A tryptophan on a β-strand is the landmark of this site on a quercetin dioxygenase-like cupin family protein from Inhella, and the binder set against it is an antibody Fv.

Target sequence: MITNANQSSWALQTRQVVNHRVHQAQTLAVQSGRLWLTGAGRLDAPAQDFVLERGQTLRLEPGQSVLIEALQPSDFLLAESL

Starting Fv: VH: EVKLVESGGGLVKPGGSLKLSCAASGFTFSDYEMSWVRQTADKRLEWVASILTTGYINYSGSVKGRFTISRDIARNILYLQMSSLRSEDTAMYYCARFKNPFSGEVHWGQGTLVTVSS VL: DVVVTQTPLSLPVSLGDQASISCRSSEVPKNENIENPREWYLQKPGQSPKLLIYKTSFRAPGVPDRFSGSGSGTDFTLKISRVEAEDLGVYYCFDSSHDTLKFGGGTKLEIK

The two are predicted to dock like this:
Amino acid sequence: MITNANQSSWALQTRQVVNHRVHQAQTLAVQSGRLWLTGAGRLDAPAQDFVLERGQTLRLEPGQSVLIEALQPSDFLLAESL
Amino acid sequence: EVKLVESGGGLVKPGGSLKLSCAASGFTFSDYEMSWVRQTADKRLEWVASILTTGYINYSGSVKGRFTISRDIARNILYLQMSSLRSEDTAMYYCARFKNPFSGEVHWGQGTLVTVSS
Amino acid sequence: DVVVTQTPLSLPVSLGDQASISCRSSEVPKNENIENPREWYLQKPGQSPKLLIYKTSFRAPGVPDRFSGSGSGTDFTLKISRVEAEDLGVYYCFDSSHDTLKFGGGTKLEIK
């Protein structure tokens, strides 16, 4: 079986931020370091915030925009999850 | 409840030294970036120094080589050792817990005043 | 050396006015996908600064939706759609990056 994985790897220094727009369902996987992810909030609720460390993953849905900030030097993978 | 209480400010002559303390409670101290920020009489804010969760330390260019940030994780105390003080170091010094990644909140203490004057 | 320029320095308003405050960082992002996070703080008289906006456009908990932040690259803006009395004070932008943490010079929002 051939799995078509369209993926990218990222390396961020501390405090660097990636503004990532999700076009297809993806999984973010932390290879090293610590990331702070912030998505859009609601009118009556704070923005969604997640902290991910090595070995943790987060599913990202199409249409989302997330800001991915490194709290320390970090490597992570964005991979399509179909 | 998060509390940050600064102490150790006072009047000191140019060239003198002073050690500031920040007693922290209500959170696990080692989980957060801790910083010193100062505010001069004209209300300008200046970042002074930070110590990150990893122990990495960074200083503003204006204090590098004269100030030392440190922490006692067991007692939840942040320190700022100031030496070779100058009149431009006169300010209200705030201790701050930066960037709560779960809520975006930043907490500041009430400050301790340092006056460097003849 | 990063310089953060904040304008205006004083912003007199009537209650209910719209207000806009701008900051410009001298540092250009090094990669098109990597940004420097921007924050906005309000300091009311006799108080410590309080976070309004983080990561350029996200409101801190309890901040009313009349506050909005925007920007990209070197230019960042805070807008208040209808100024209320509790909004008066001095506003600061904050450019936090890997090697540079700088506040803007402040904007005093005050009654005409």
């Amino acid at each position: 079986m051939i799995t078509n994985a369209n993926q990218s790897s990222w390396a961020l220094q501390t405090r660097q931020v990636v503004n990532h727009r999700v076009h297809q369902a993806q999984t973010l996987a932390v290879q090293s370091g610590r990331l702070w992810l912030t998505g859009a909030g609601r009118l009556d609720a704070p923005a969604q915030d997640f902290v991910l460390e090595r070995g943790q993953t987060l599913r990202l849905e199409p249409g989302q925009s997330v800001l991915i900030e490194a709290l320390q030097p970090s490597d992570f993978l964005l991979a399509e999850s179909l | 409840e998060v509390k940050l209480v600064e102490s150790g400010g006072g009047l000191v002559k140019p060239g003198g030294s002073l050690k500031l303390s920040c007693a922290a409670s209500g959170f696990t101290f080692s989980d957060y970036e801790m910083s010193w920020v100062r505010q001069t009489a004209d209300k300008r804010l200046e970042w002074v120094a930070s110590i990150l969760t990893t122990g990495y330390i960074n200083y503003s260019g204006s204090v590098k080589g004269r100030f030392t940030i440190s922490r006692d994780i067991a007692r939840n105390i942040l320190y700022l050792q100031m030496s070779s003080l100058r009149s431009e170091d006169t300010a209200m010094y705030y201790c701050a817990r930066f960037k709560n990644p779960f809520s975006g909140e930043v907490h500041w203490g009430q400050g301790t005043l340092v006056t460097v004057s003849s | 050396d990063v310089v953060v320029t904040q304008t205006p320095l004083s912003l007199p308003v009537s209650l209910g006015d719209q207000a806009s405050i701008s900051c410009r960082s001298s540092e250009v992002p090094k990669n098109e996908n990597i940004e420097n996070p921007r924050e906005w703080y309000l300091q009311k008289p006799g108080q410590s600064p309080k976070l309004l906006i983080y990561k350029t456009s996200f409101r801190a908990p309890g901040v009313p939706d009349r506050f909005s932040g925007s920007g990209s690259g070197t230019d960042f803006t805070l807008k208040i759609s209808r100024v209320e009395a509790e909004d008066l004070g001095v506003y600061y932008c904050f450019d936090s990056s890997h090697d540079t943490l700088k506040f803007g010079g402040g904007t005093k929002l005050e009654i005409k």

All structures here are modelled, and every verdict on binding is a prediction drawn from them, never a measurement. Binder residues carry the prefix VH or VL and are numbered sequentially along each chain; unprefixed residues, such as that tryptophan, Trp36, are the target's. Each variant is built on and compared with the template, the best design so far.

Problem: Is binding to the target enhanced by the VL E35I variant?

Solution: Yes, it is predicted to be enhanced, and this becomes the template. VL Glu35, in CDR-L1, offered only a backbone hydrogen bond to Val17. Isoleucine keeps that bond and adds packing against Val17, Asn19 and Leu67. This largely nonpolar patch probably suits a branched hydrocarbon better than a carboxylate.

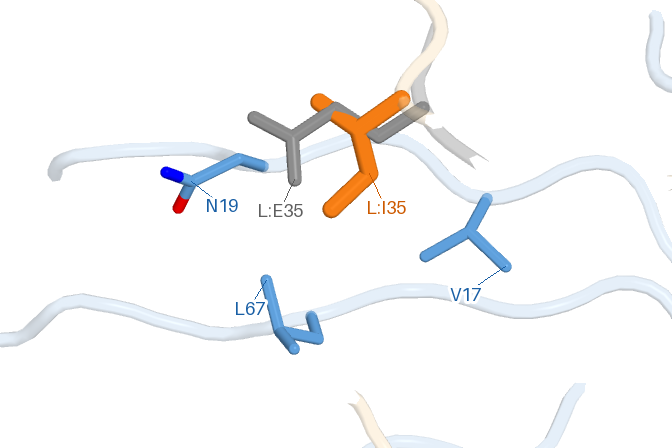
VL E35I beside Val17, Asn19 and Leu67, with the old side chain gray, the new one orange and target residues blue. The close-ups each come from a single predicted structure, whose polar contacts are dashed; the text counts only contacts that most of the models share.

Problem: Does VH S50L improve complementarity at the interface?

Solution: No, modelled binding worsens, so the template stands. Serine and leucine alike only graze Arg15 from CDR-H2. Contacts rearrange elsewhere, with some gained but VH Thr54 leaving Gln72 and VL Ile35 leaving Asn19, so the extra bulk may act indirectly.

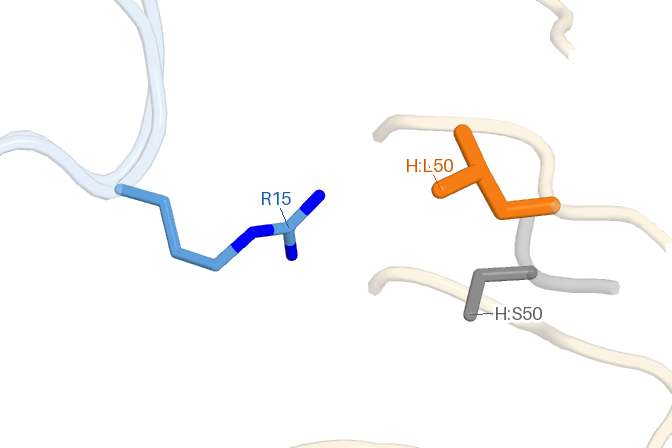
VH S50L near Arg15.

Problem: Does VH E33N/VL N33S do anything to binding at all?

Solution: Yes, it is predicted to weaken it greatly, leaving no reliable pose. In the template, VH Glu33 of CDR-H1 forms a salt bridge with Arg15, and VL Asn33 rests on Trp10. Neutral asparagine cannot supply that bridge, a plausible cause, though either substitution could contribute.

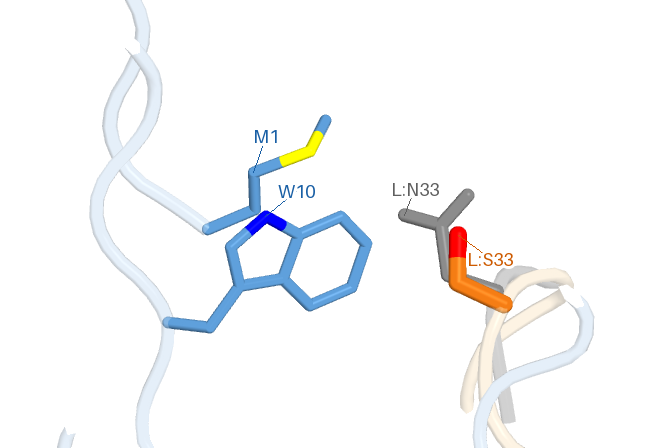
VL N33S overlaid on the template's pose, with Met1 and Trp10.

Problem: Does VH F102V/VL F58T weaken binding?

Solution: Yes, severely, by prediction, and the Fv cannot be placed with confidence. VH Phe102 in CDR-H3 lay against Val51, while VL Phe58 in CDR-L2 covered Thr38, Gly39 and Leu67. Threonine probably cannot span that surface, but both rings go at once, so the blame is unassigned.

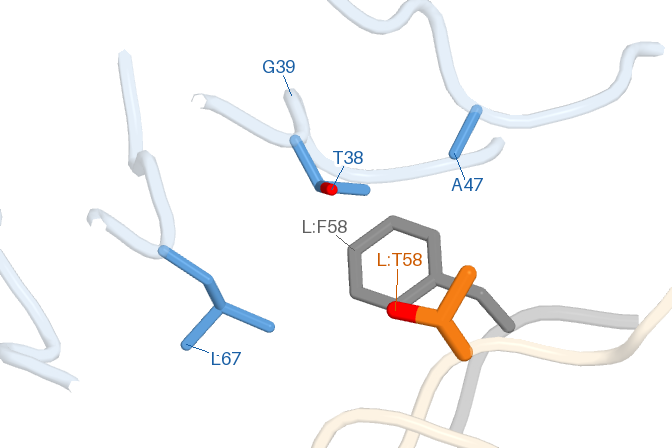
VL F58T with Thr38, Gly39, Ala47 and Leu67.

Problem: Is binding enhanced by the VH P101S/F102Y variant?

Solution: No, it is expected to be sharply diminished, with no dependable complex. VH Pro101 packed against Trp36 and Val51 and hydrogen-bonded to Trp36 through its backbone. Serine may loosen CDR-H3 and lose that nonpolar fit, while tyrosine adds a hydroxyl to the ring that met Val51.

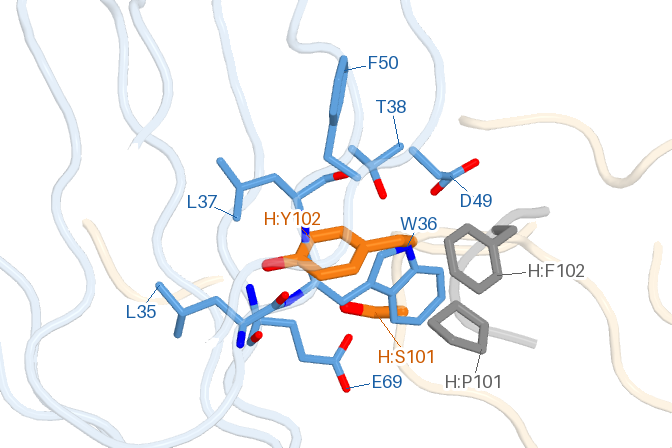
VH P101S/F102Y overlaid on the template's pose, near Trp36, Thr38, Asp49 and Glu69.

Problem: Does VH P101F/VL Y54D improve the fit to the target?

Solution: No, predicted binding worsens drastically, and no convincing pose emerges. Phenylalanine is much bulkier than the proline beside Trp36. Framework residue VL Tyr54 lay against Trp36 and hydrogen-bonded to Asp49, which an aspartate would probably repel. Either change could be responsible.

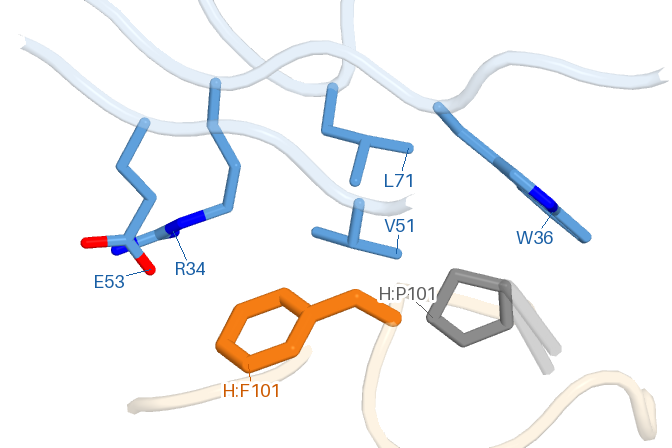
VH P101F with Arg34, Trp36, Val51, Glu53 and Leu71.

Problem: Does VH S103H have any effect on binding?

Solution: Yes, the model has it much weaker, without a trustworthy pose. VH Ser103 only brushed Asp49, so lost contacts do not explain this. Histidine may crowd the interface or reshape CDR-H3.

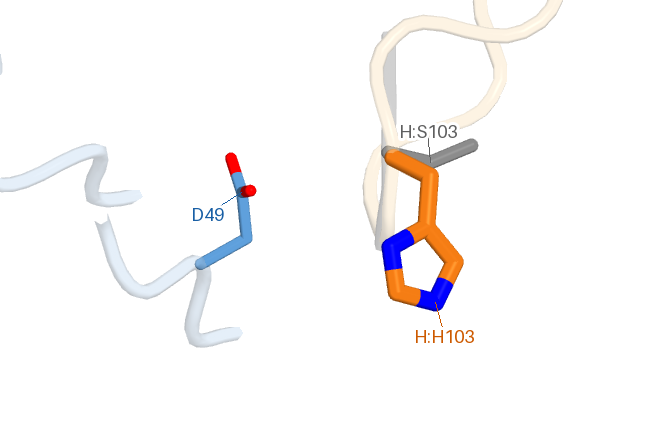
VH S103H near Asp49.

Problem: Does VH E33D/VL K55R weaken binding?

Solution: Yes, in the model it does, and the pose shifts. The shorter aspartate loses the Arg15 salt bridge. In CDR-L2, arginine retains the lysine's hydrogen bonds to Thr38 and the Trp36 backbone and gains a salt bridge with Glu69, but stops packing on Thr38. VL Ile35 also loses its packing. Conserving charge apparently does not conserve geometry.

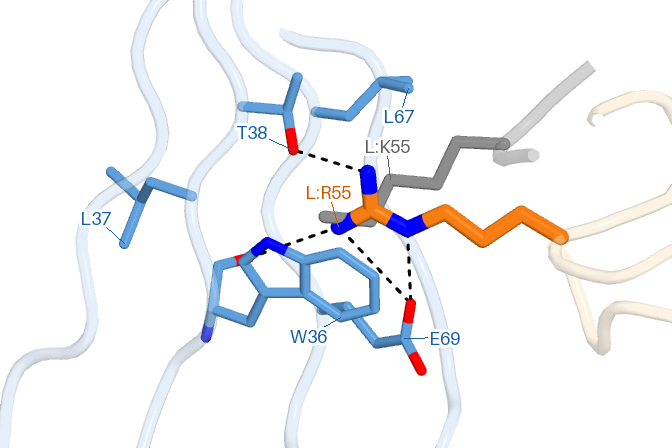
VL K55R among Trp36, Leu37, Thr38, Leu67 and Glu69.

Problem: Is binding enhanced by the VH K99H/VL P37F variant?

Solution: No, it is predicted to be greatly diminished, with no settled pose. VH Lys99 in CDR-H3 sat near the like-charged Arg15, but packed on Trp36 and paired with Glu69, which a mostly neutral histidine would do poorly. Replacing VL Pro37, which touched Val17, may also distort CDR-L1.

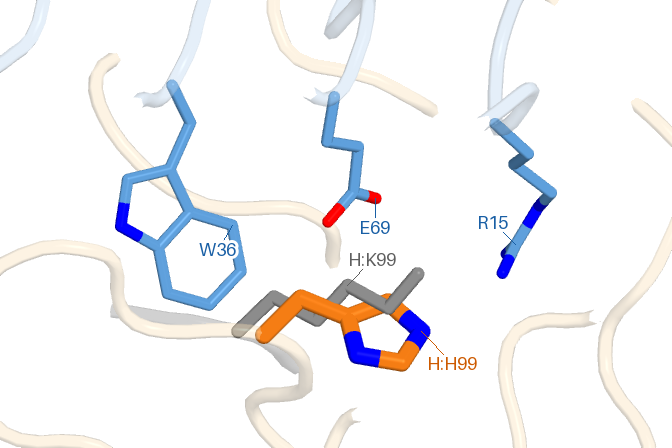
VH K99H with Arg15, Trp36 and Glu69.

Problem: Does VH T53M/VL E32P improve complementarity?

Solution: Yes, computed binding improves, and both substitutions enter the template. VH Thr53 in CDR-H2 only skimmed Arg34 and Gln72, whereas the longer, nonpolar methionine packs against Leu71. VL position 32 makes no lasting contact before or after, though proline might steady CDR-L1. Their contributions cannot be separated.

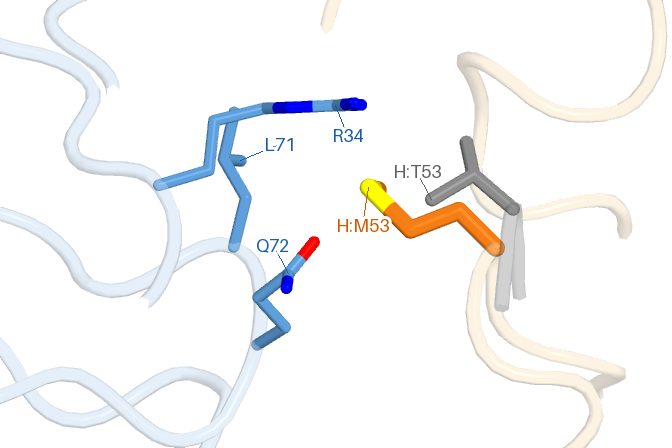
VH T53M with Arg34, Leu71 and Gln72.

Problem: Does VH N100K/VL H98R do anything to binding?

Solution: Yes, it is expected to weaken it greatly, and no credible pose is found. VH Asn100 in CDR-H3 had scant contact with Trp36. VL His98 in CDR-L3 hydrogen-bonded to Gln13 and lay against Arg15 and Gln16. Both replacements are long and positively charged, and this variant cannot show whether either is tolerated alone.

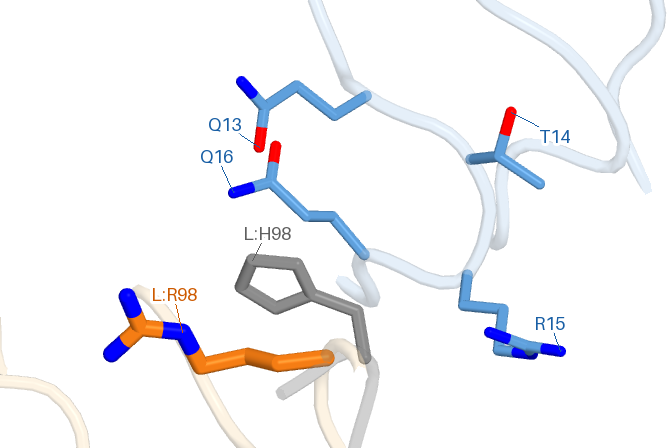
VL H98R overlaid on the template's pose, with Gln13, Thr14, Arg15 and Gln16.

Problem: Does VH F102P/VL H98R weaken binding?

Solution: No, it is predicted to strengthen it, and this is the new template. VL Arg98 packs along Gln13 and Arg15 and hydrogen-bonds to the Thr14 backbone. VH Pro102 gives up the Val51 contact, and VH Pro101 loses its hydrogen bond to Trp36, while VL Lys55 gains one to the Leu67 backbone. Arginine can therefore fit here, suggesting that VH N100K hurt the previous variant, unless the new proline compensates.

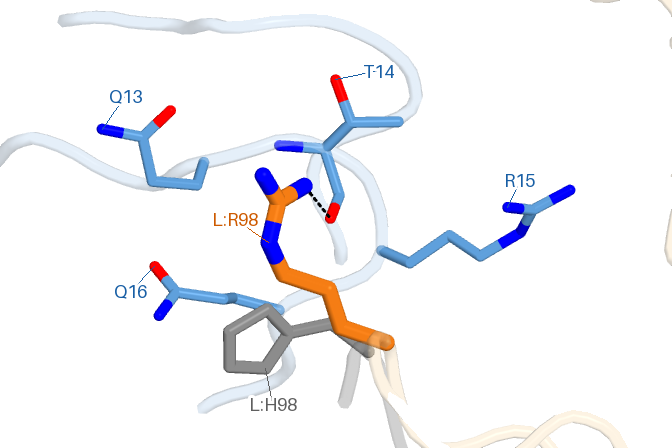
VL H98R with Gln13, Thr14, Arg15 and Gln16.

Problem: Is binding enhanced by the VH S30Y/VL Y54F variant?

Solution: No, modelled binding is much diminished, and the pose becomes uncertain. VL Tyr54 packed against Trp36, Thr38 and Asp49 and hydrogen-bonded to Gln48 and Asp49. Losing its hydroxyl is the likelier cause, since VH Ser30 in CDR-H1 had no lasting contact, though a tyrosine there could also interfere.

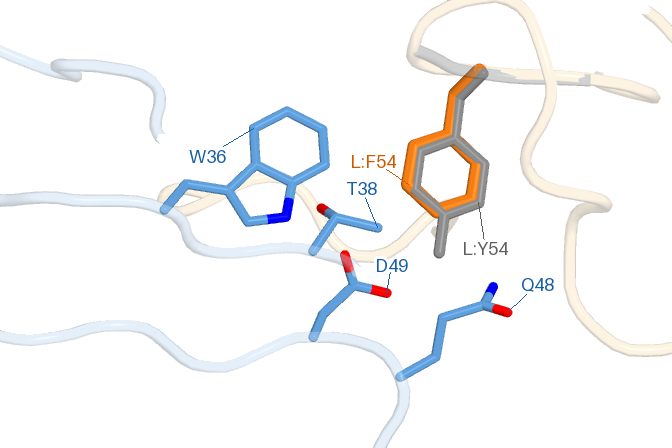
VL Y54F overlaid on the template's pose, with Trp36, Thr38, Gln48 and Asp49.

Problem: Does VL I34S/I35G improve the fit at the interface?

Solution: No, predicted binding is far worse, with no reliable placement. VL Ile34 rested on Gln16, and VL Ile35 on Val17, Asn19 and Leu67. Serine and glycine remove most of that packing surface, and glycine's flexibility may undermine the backbone bond to Val17.

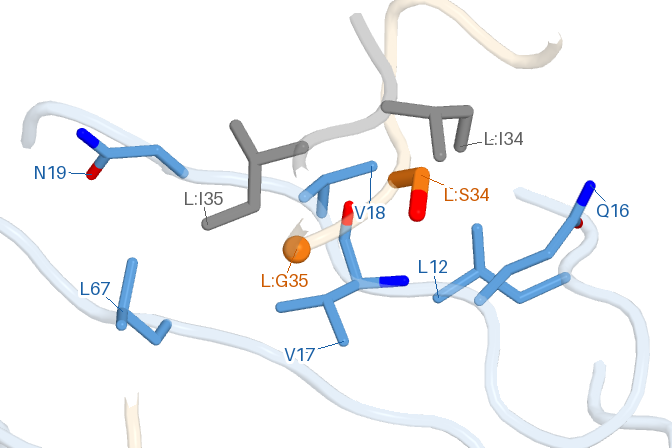
VL I34S/I35G overlaid on the template's pose, near Gln16, Val17, Asn19 and Leu67.

Problem: Does VH E33F/VL S96R affect binding at all?

Solution: Yes, it is computed to weaken it severely, and no firm pose results. Phenylalanine cannot form the Arg15 salt bridge. VL Ser96 in CDR-L3 just grazed Arg15, so arginine there may add repulsion where attraction has been removed.

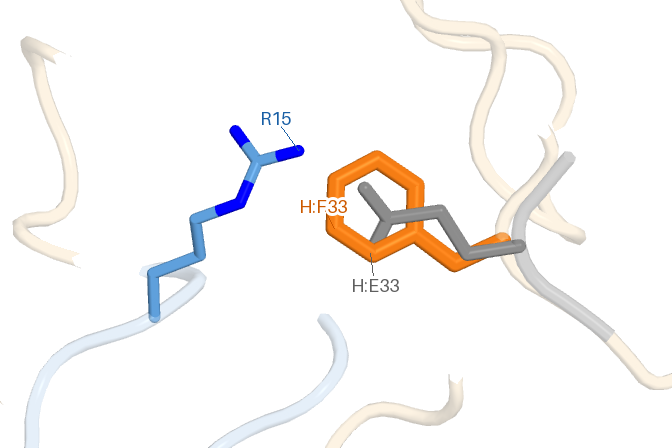
VH E33F overlaid on the template's pose, beside Arg15.

Problem: Does VH P101H weaken binding?

Solution: Yes, markedly, according to the prediction. Proline packed against Trp36 and Val51, whereas histidine only brushes Trp36. This lone substitution suggests that proline's compact, rigid ring matters, in keeping with the serine and phenylalanine variants.

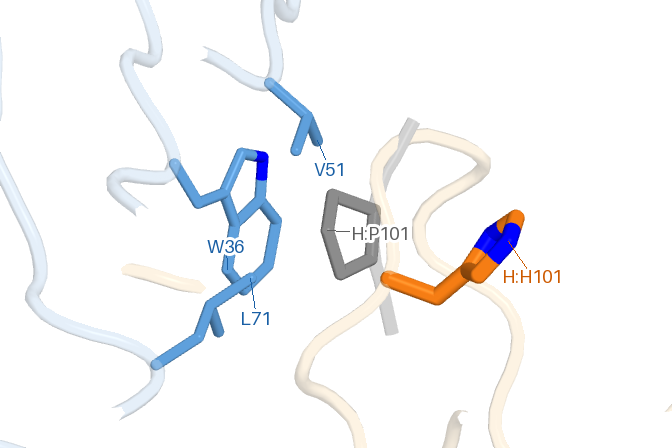
VH P101H with Trp36, Val51 and Leu71.

The best design overall carries VH T53M/F102P and VL E32P/E35I/H98R. Its predicted binding is far better than that of the starting Fv, and its interface is modelled with moderate confidence.

Final Fv: VH: EVKLVESGGGLVKPGGSLKLSCAASGFTFSDYEMSWVRQTADKRLEWVASILMTGYINYSGSVKGRFTISRDIARNILYLQMSSLRSEDTAMYYCARFKNPPSGEVHWGQGTLVTVSS VL: DVVVTQTPLSLPVSLGDQASISCRSSEVPKNPNIINPREWYLQKPGQSPKLLIYKTSFRAPGVPDRFSGSGSGTDFTLKISRVEAEDLGVYYCFDSSRDTLKFGGGTKLEIK

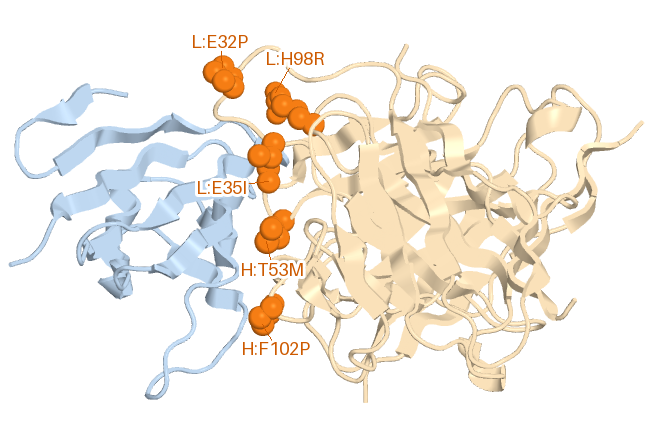
The final complex, with the target pale blue, the binder pale orange and side chains that differ from the start as orange spheres.

The predictions favor a binder that surrounds Trp36 with proline at VH 101, tyrosine at VL 54 to hydrogen-bond with Gln48 and Asp49, and lysine at VL 55 to reach Thr38 and the nearby backbone. They favor a full-length glutamate at VH 33 for Arg15, and isoleucine at VL 35 to cover Val17, Asn19 and Leu67 while bonding to the strand's backbone. Supporting these are isoleucine at VL 34 against Gln16, an aromatic ring at VL 58 over Thr38 and Gly39, methionine at VH 53 on Leu71 and arginine at VL 98 along Gln13 and Arg15.

The clearest changes to avoid, each tested alone, are histidine at VH 101 or VH 103 and leucine at VH 50. Evidence from paired substitutions also argues against shortening or neutralizing VH Glu33, removing the hydroxyl of VL Tyr54 and trimming the CDR-L1 isoleucines.